# Reading a minibinder interface on a nucleotide pyrophosphohydrolase

Our target is a protein of the nucleoside triphosphate pyrophosphohydrolase family from Nitrospirota, or possibly one domain of it.

Target sequence: MYEAQKMVREFHKEFDIHVAESPGLPDPKTMVLRERLIQEEFDELKEALKAENLPAIAKELADLLYVVYGTAVSYGIDMAPVFREVQRSNMSKVGGYKREDGKWVKPPTYSPARVAPILESQQKRSASGRTENRR

Starting minibinder: QKLTSKELYKENARELRRIQRRELRKRKKGKKKGGGAEDDEVEVEIQLAGWRMMKAARRLADELNSPELLKKLLQQAKDLAREVKKEIFQ

Structure prediction before any mutation:
């Protein structure tokens, strides 16, 4: 698990904010809450960008990351292997070429991100099942 | 007119109390139905105001360079949001 996600998980535990022990959808009100928190921090980042204030931009980027990791904590997803798989897939597109007829050809190494097996693996490692924290 | 961090903290504490008064009045008039999507919306309102208090607390404590103040204000926000939820949903 990334250090930033561990920090956010510790904050959730300290202040009784929802934490899931394994990947899964939390209740609908938690899903709505997480979406609204991300939107609010994104709106504040937009204000900092408009003001062209680099220290404020850096702070609001960190605040946005904080609530994104908070969403991962509430959905019980360890983002590290998920992000690495997305990176692997993105980099597997390198080496494509354009044919003389203009058609772009993916390299033979290309493959799409496979996230579901990663989540299934995290569900199996939990072994203790899900513990819901309600806020 | 931007509110200071302290004013934002207080404004969201007042919002929690406003939600509480609004919902308790609905129950006294017999117009409030329990359960369902309406109760979920009220719970989200409570949690959003509580989160905004915690965010304002982080800003205020950072401005004053006071980790002790941060802990106090976060605990107060948590306790207030819990109290309001309890009083509404009993």
């Amino acid at each position: 698990m990334y250090e930033a996600q561990k920090m956010v998980r510790e904050f959730h535990k300290e202040f009784d904010i929802h934490v899931a022990e394994s990947p899964g959808l939390p209740d609908p009100k938690t899903m709505v809450l997480r979406e609204r928190l991300i939107q609010e921090e994104f709106d504040e980042l937009k204000e900092a960008l408009k003001a062209e204030n680099l220290p404020a931009i850096a702070k609001e980027l960190a605040d946005l990351l904080y609530v994104v990791y908070g969403t991962a904590v509430s959905y019980g997803i360890d983002m590290a292997p998920v992000f690495r798989e997305v990176q692997r897939s993105n980099m597997s597109k390198v080496g494509g070429y354009k044919r003389e007829d203009g058609k772009w050809v993916k390299p033979p190494t290309y493959s799409p991100a496979r996230v579901a097996p990663i989540l299934e693996s995290q569900q199996k490692r939990s072994a203790s099942g899900r513990t819901e924290n309600r806020r | 007119q931007k509110l200071t961090s302290k004013e934002l903290y207080k404004e969201n504490a007042r919002e929690l109390r406003r939600i509480q008064r609004r919902e308790l009045r609905k129950r006294k008039k017999g117009k409030k139905k329990g359960g369902g999507a309406e109760d979920d919306e009220v719970e989200v309102e409570i949690q959003l105001a509580g989160w905004r208090m915690m965010k304002a607390a982080r800003r205020l404590a950072d401005e004053l360079n006071s980790p002790e103040l941060l802990k106090k204000l976060l605990q107060q926000a948590k306790d207030l949001a819990r109290e309001v939820k309890k009083e509404i949903f009993q």

The site on the target is mostly helical. It includes a stretch running through Lys29, Val32, Leu33, Arg36 and Leu37, a nonpolar patch around Phe11, Phe15, Tyr66 and Val67, and an acidic cluster of Glu40, Glu41, Glu44, Glu60 and Asp63. The 90-residue binder meets it with its second and third helices.

Every structure and outcome here is a computational prediction, not a laboratory measurement. Each step mutates the binder and is compared with the template, the best design so far.

## Along the second helix

What happens with Ala49→Leu, at a second-helix position that has no lasting contact with the target? The mutation is predicted to be beneficial and enters the template. Leu49 makes no steady contact either, so the interface does not explain the gain.

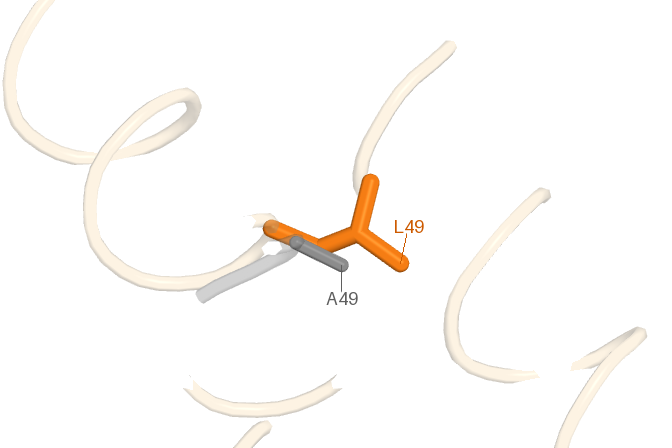
Ala49→Leu, with the old side chain gray and the new one orange; target residues, blue in close-ups, are too distant to appear here. Each close-up shows one of several predicted models, with close polar atoms joined by dashes; the text counts only contacts that most of the models share.

How about Leu48→Asn, Trp51→Ile and Arg58→Val together? Leu48 rests on target Leu37, Trp51 lies among target Phe11, Ile17, Leu37, Tyr66 and Val67, and Arg58 grazes target Phe11. The calculation strongly disfavors the trio, and the template stays. The binder can no longer be placed with confidence. Loss of nonpolar packing is a plausible cause, but no single mutation can be blamed.

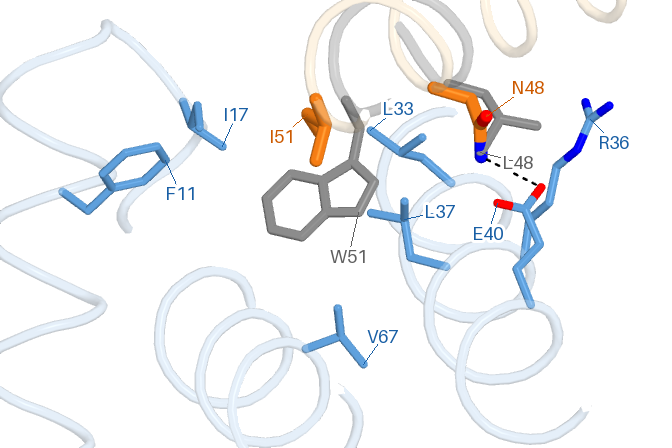
Trp51→Ile and Leu48→Asn, with target residues including Phe11, Ile17, Leu33, Leu37 and Val67.

## Around the aromatic patch

On the third helix, Lys78 lies against target Phe15 and forms a salt bridge with target Asp16. What does Lys78→Asn do? It is predicted to be neutral and is not adopted. Asn78 keeps the Phe15 contact without the bridge, and binder Trp51 leaves target Ile17. That ion pair appears to contribute little, as is common near solvent.

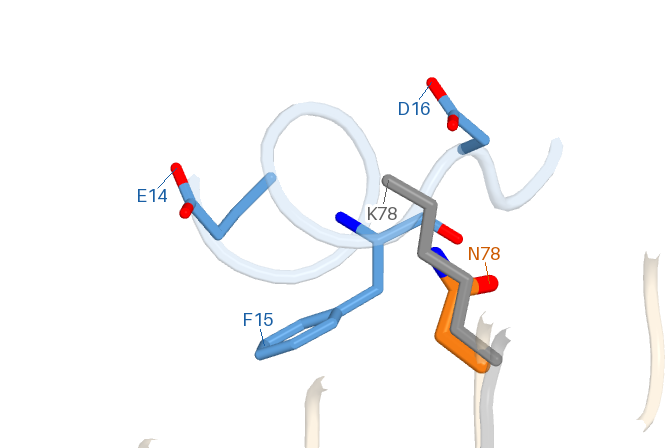
Lys78→Asn beside target Glu14, Phe15 and Asp16.

What if Trp51→Tyr, in the nonpolar patch, comes with Lys2→Glu and Val44→Ile? Lys2 is a loop residue with no regular partner, while Val44 touches target Lys29, Val32, Leu33 and Arg36. The design ranks about level, leaving the template unchanged. Tyr51 retains only target Leu37 and Val67, and Ile44 gives up Leu33. A smaller aromatic ring may suffice, although the mutations could offset one another.

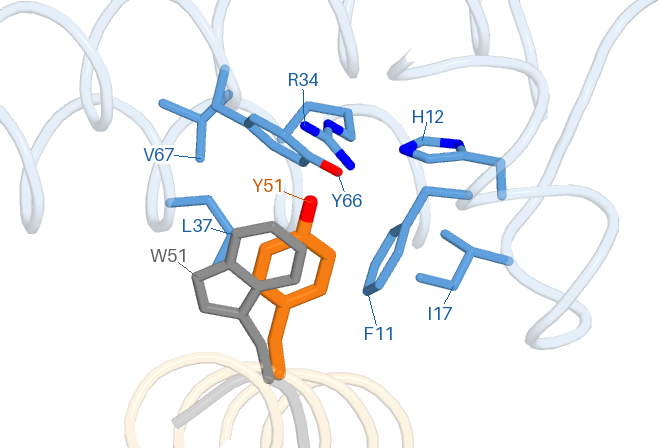
Trp51→Tyr among target residues including Phe11, Ile17, Leu37, Tyr66 and Val67.

## Charged side chains and their neighbors

Binder Asp40 touches target Lys29, Arg52 pairs with target Glu40 near the like-charged target Arg36, and Lys55 bridges to target Glu41, Glu44, Glu60 and Asp63. What would you expect from Asp40→Glu, Arg52→Tyr and Lys55→Asn? The design ranks far lower and is set aside. No reliable bound arrangement emerges. Removing positive charges that face an acidic surface is the likely reason.

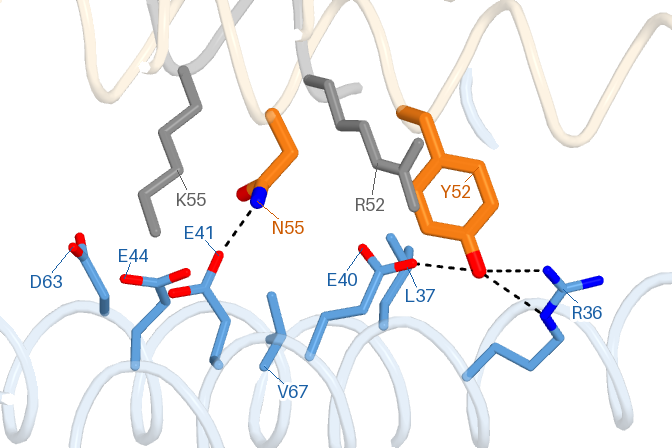
Lys55→Asn and Arg52→Tyr, with target residues including Arg36, Glu40, Glu41, Glu44 and Asp63.

How do Val44→Ile and Trp51→Tyr fare, starting from the same packing as before, alongside Arg82→Lys, whose arginine has no steady partner in this template? The predicted effect is neutral, and none is kept. Lys82 gains a salt bridge to target Asp16, while Ile44 touches only target Lys29 and Val32, and Tyr51 only target Leu37. The bridge may balance the thinner packing, or neither may matter much.

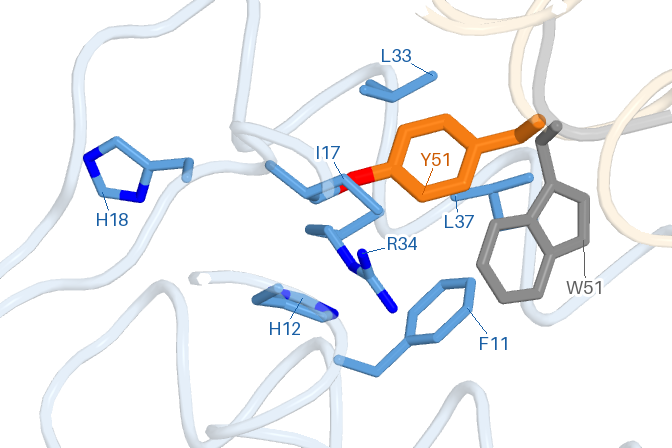
Trp51→Tyr, with target residues including Phe11, Ile17, Leu33 and Leu37.

## The rim and the scaffold behind it

Binder Lys32 in a loop, Leu49 in the second helix and Leu70 in the third all lack persistent target contacts. Where do Lys32→Arg, Leu49→Ala and Leu70→Gly take us? They are predicted to destabilize the complex and are dropped. The new residues also stay clear of the target, though contacts shift elsewhere: binder Lys55, for example, approaches the like-charged target Lys59. Undoing the favorable Leu49 probably contributes, and glycine may loosen the third helix.

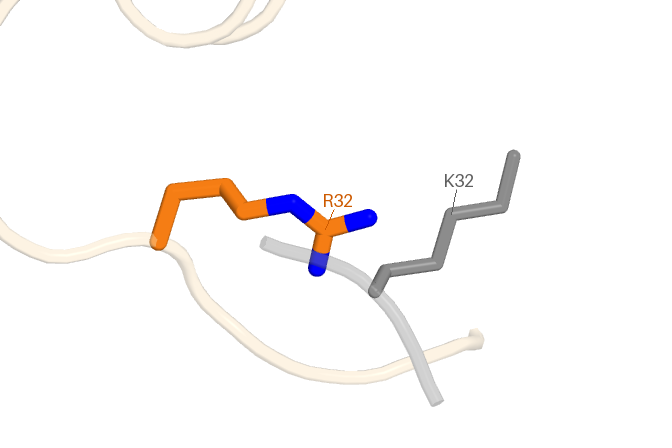
Lys32→Arg, with the old binder overlaid on the new pose and no target residue near enough to draw.

And Glu43→Phe with Gly50→Gln and Lys72→Ala? Glu43 forms a salt bridge with target Lys29, while the other two have no regular partner. The modelled interaction gets stronger, and all three join the template. Phe43 lies against Lys29, and Gln50 brushes target Phe15. Binder Trp51 gains a hydrogen bond to target Glu41 and binder Arg58 a bridge to target Asp63, while binder Lys78 loses target Asp16. Replacing a helical glycine may steady the binding face, but the credit cannot be divided.

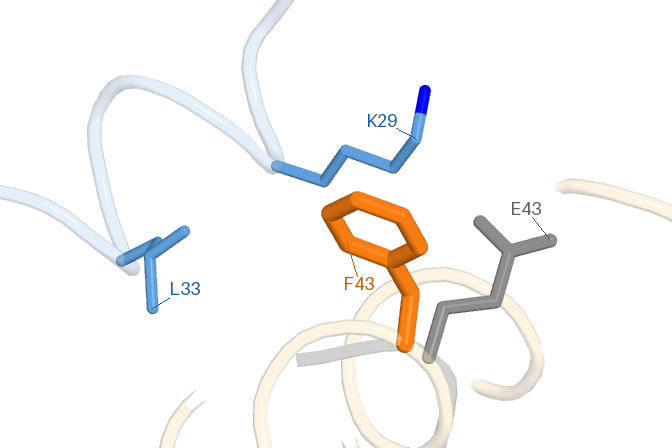
Glu43→Phe next to target Lys29 and Leu33.

## The middle of the binding face

What does Arg52→Tyr do alone, given that the arginine pairs with target Glu40? The modelled interaction gets much weaker, so Arg52 stays. Tyr52 touches Glu40 and hydrogen-bonds to it, but the salt bridge is gone, as is the one from binder Arg59 to target Glu44. A neutral hydrogen bond seems a poor substitute for charge here.

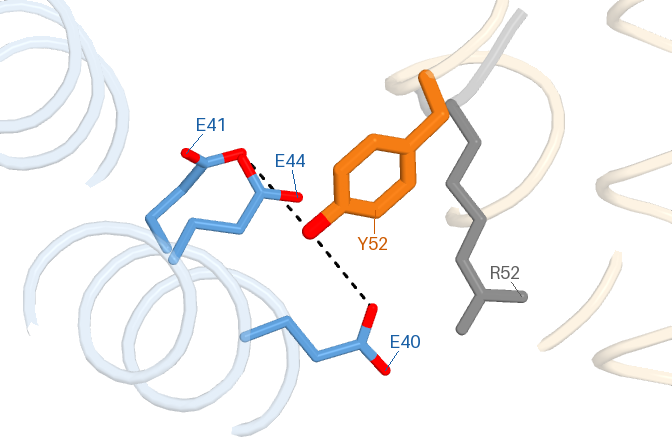
Arg52→Tyr facing target Glu40, Glu41 and Glu44.

Binder Leu48 now nestles against target Leu33, Arg36 and Leu37. How does Leu48→Ser compare? It ranks lower and is not retained. Ser48 hydrogen-bonds to Arg36 but loses the packing, which suggests that covering the target's leucines is worth more than this polar bond.

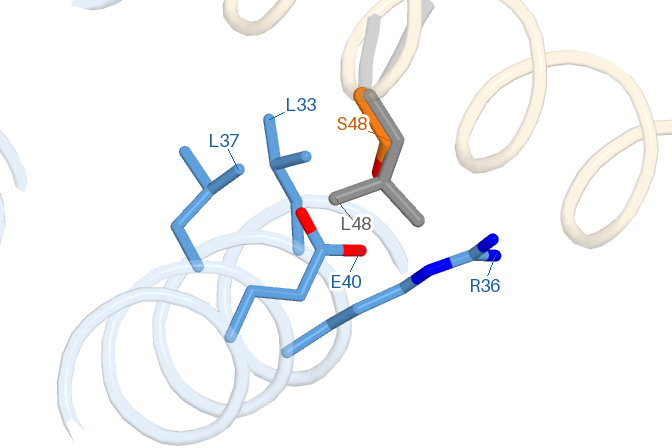
Leu48→Ser with target Leu33, Arg36, Leu37 and Glu40.

What about Leu48→Glu at that same spot, joined by Phe43→Ala and Gln47→Ile, whose old side chains touch target Lys29 and Leu33 respectively? The calculation disfavors the set, and the template holds. Glu48 bridges to target Arg36 and keeps Leu33 but loses Leu37. Ala43 has no lasting contact, and Ile47 meets target Ile17 and His18. The result fits a nonpolar preference at position 48, though the other mutations may share the cost.

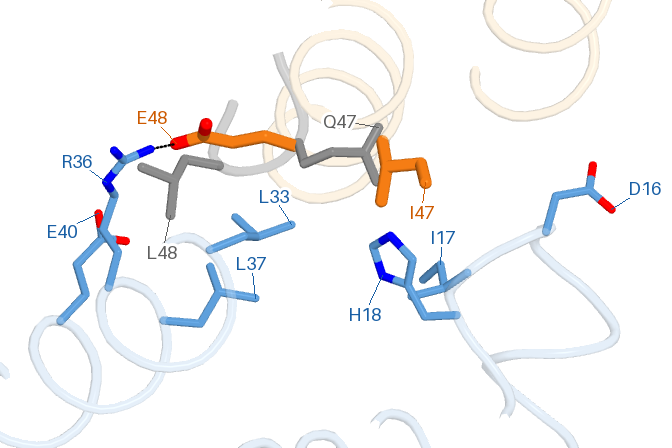
Leu48→Glu and Gln47→Ile, with target residues including Ile17, His18, Leu33, Arg36 and Leu37.

Binder Asp40 leans on target Lys29, Val44 on target Lys29, Val32 and Leu33, and Lys55 reaches into the acidic cluster. What follows from Asp40→Asn, Val44→Leu and Lys55→Glu? The combination is predicted to be severely deleterious and is discarded. The model finds no dependable placement for the binder. Repulsion between Glu55 and the target's carboxylates is a natural suspect, though this step does not isolate it.

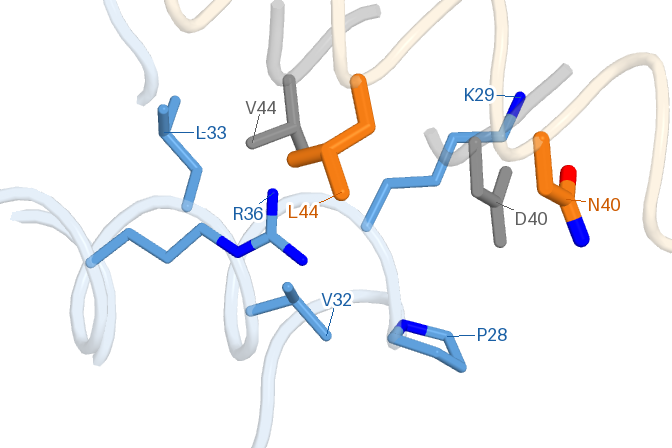
Val44→Leu and Asp40→Asn near target Pro28, Lys29, Val32, Leu33 and Arg36.

And if Lys55→Tyr is the only mutation, replacing the lysine that bridges to target Glu41, Glu44, Glu60 and Asp63? It is predicted to destabilize the complex greatly, so Lys55 remains. Tyr55 hydrogen-bonds to Glu44 and Glu60, while binder Arg59 loses its bridge to Glu44 and binder Arg58 nears target Lys59. Such closely grouped acids probably need a countercharge, which a hydroxyl cannot supply.

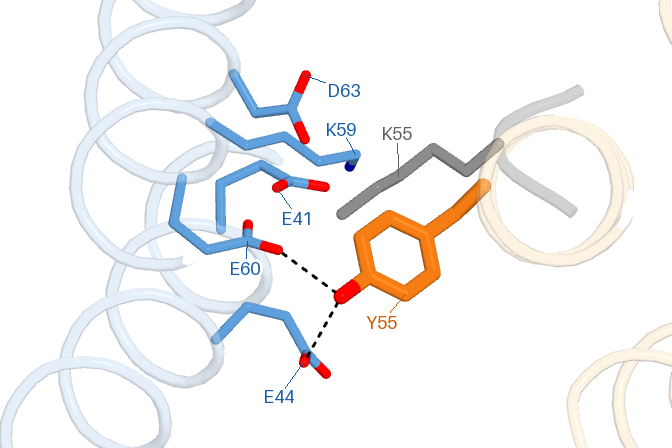
Lys55→Tyr among target Glu41, Glu44, Lys59, Glu60 and Asp63.

## The flanks, by target Phe15 and Lys29

Binder Met54 sits against target Phe11 and Phe15, whereas binder Lys32 and Glu45 have no steady partners. How do Lys32→Arg, Glu45→Gln and Met54→Leu fare? The design ranks higher and becomes the template. Leu54 touches the same rings, and the other two still do not engage the target. The less flexible leucine may fit more readily, but the contacts do not reveal the source of the gain.

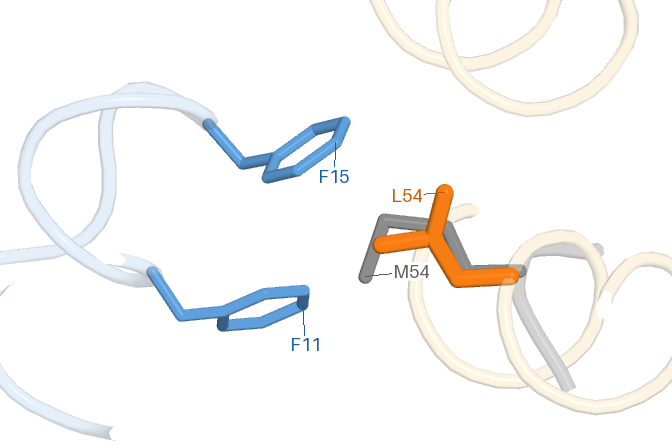
Met54→Leu against target Phe11 and Phe15.

The binder's own Glu41 now pairs with target Arg36, Phe43 rests on target Lys29, and Gln50 skims target Phe15. What comes of Glu41→Asp, Phe43→Tyr and Gln50→Asp? The modelled interaction gets far weaker, and none is carried forward. Tyr43 keeps Lys29, but both aspartates lose their partners. Aspartate is short and a poor helix former, and Asp50 adds negative charge near a largely acidic site; any of these could contribute.

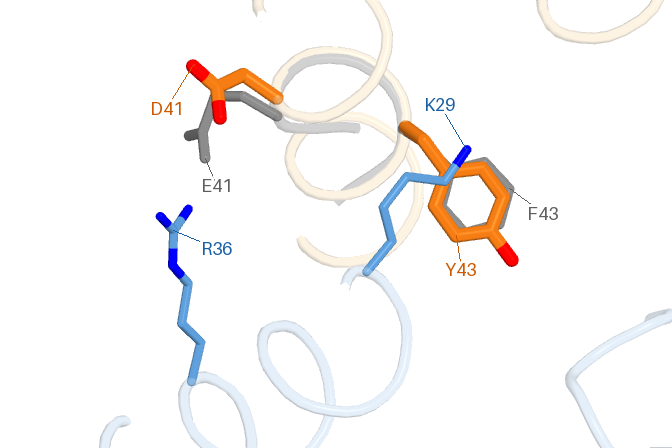
Phe43→Tyr and Glu41→Asp with target Lys29 and Arg36.

What of Val44→Ile, Gln50→Ala and Leu54→Phe? Val44 touches target Lys29, Val32, Leu33 and Arg36, Gln50 just reaches target Phe15, and Leu54 meets target Phe11 and Phe15. The calculation has no clear preference, so the template stands. Ile44 and Phe54 keep those partners and Ala50 has none. Binder Trp51 loses target Phe11, and binder Lys55 its bridges to target Glu60 and Asp63. Positions 44 and 54 seem to accommodate these larger side chains.

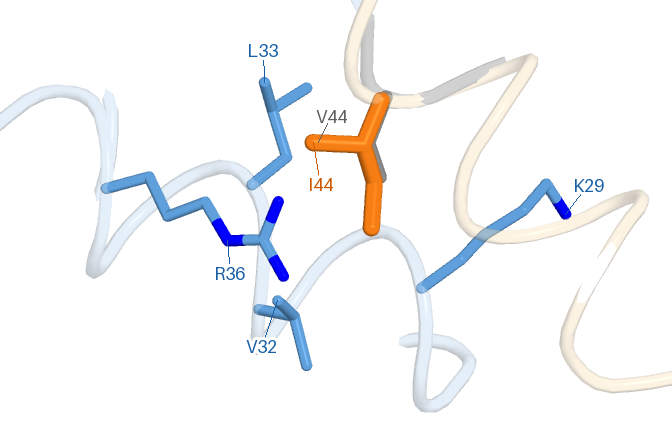
Val44→Ile with target Lys29, Val32, Leu33 and Arg36.

## The whole interface

The best design carries Lys32→Arg, Glu43→Phe, Glu45→Gln, Ala49→Leu, Gly50→Gln, Met54→Leu and Lys72→Ala. It ranks far above the start, and its interface is predicted with confidence.

Its sequence: QKLTSKELYKENARELRRIQRRELRKRKKGKRKGGGAEDDEVFVQIQLLQWRMLKAARRLADELNSPELLKALLQQAKDLAREVKKEIFQ

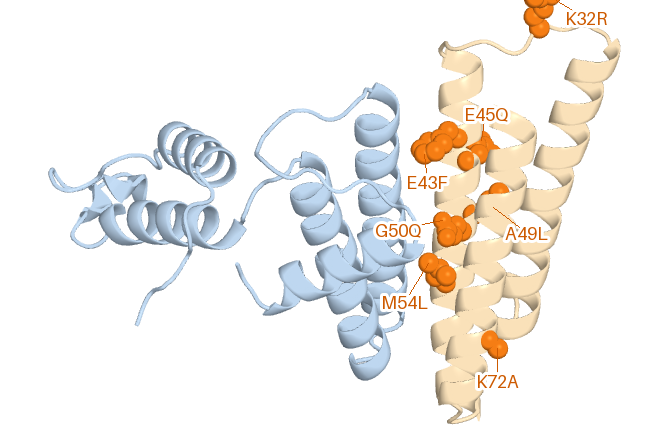
The final complex, with the target pale blue, the binder pale orange and side chains that differ from the start as orange spheres.

So what does this target want from a binder? The predictions favor a helix that offers positive charge to the acidic cluster and nonpolar side chains to the surfaces beside it. Single mutations give the clearest evidence: Arg52 for target Glu40, Lys55 amid the other acids, and Leu48 over target Leu33 and Leu37. Binder Arg58 and Arg59 add further salt bridges.

The favored designs also place an aromatic ring at binder position 51, valine or isoleucine at 44, and a nonpolar residue such as leucine at 54, though these preferences come from combined mutations. Binder Leu49 helps without a steady contact, and Glu41, Phe43 and Gln50 belong to the best design without being individually tested. On the third helix, the salt bridge from Lys78 appears dispensable.

The predictions argue against trading the charge at binder position 52 or 55 for a hydrogen bond and against making position 48 polar. More tentatively, they disfavor introducing glycine or aspartate into the helices.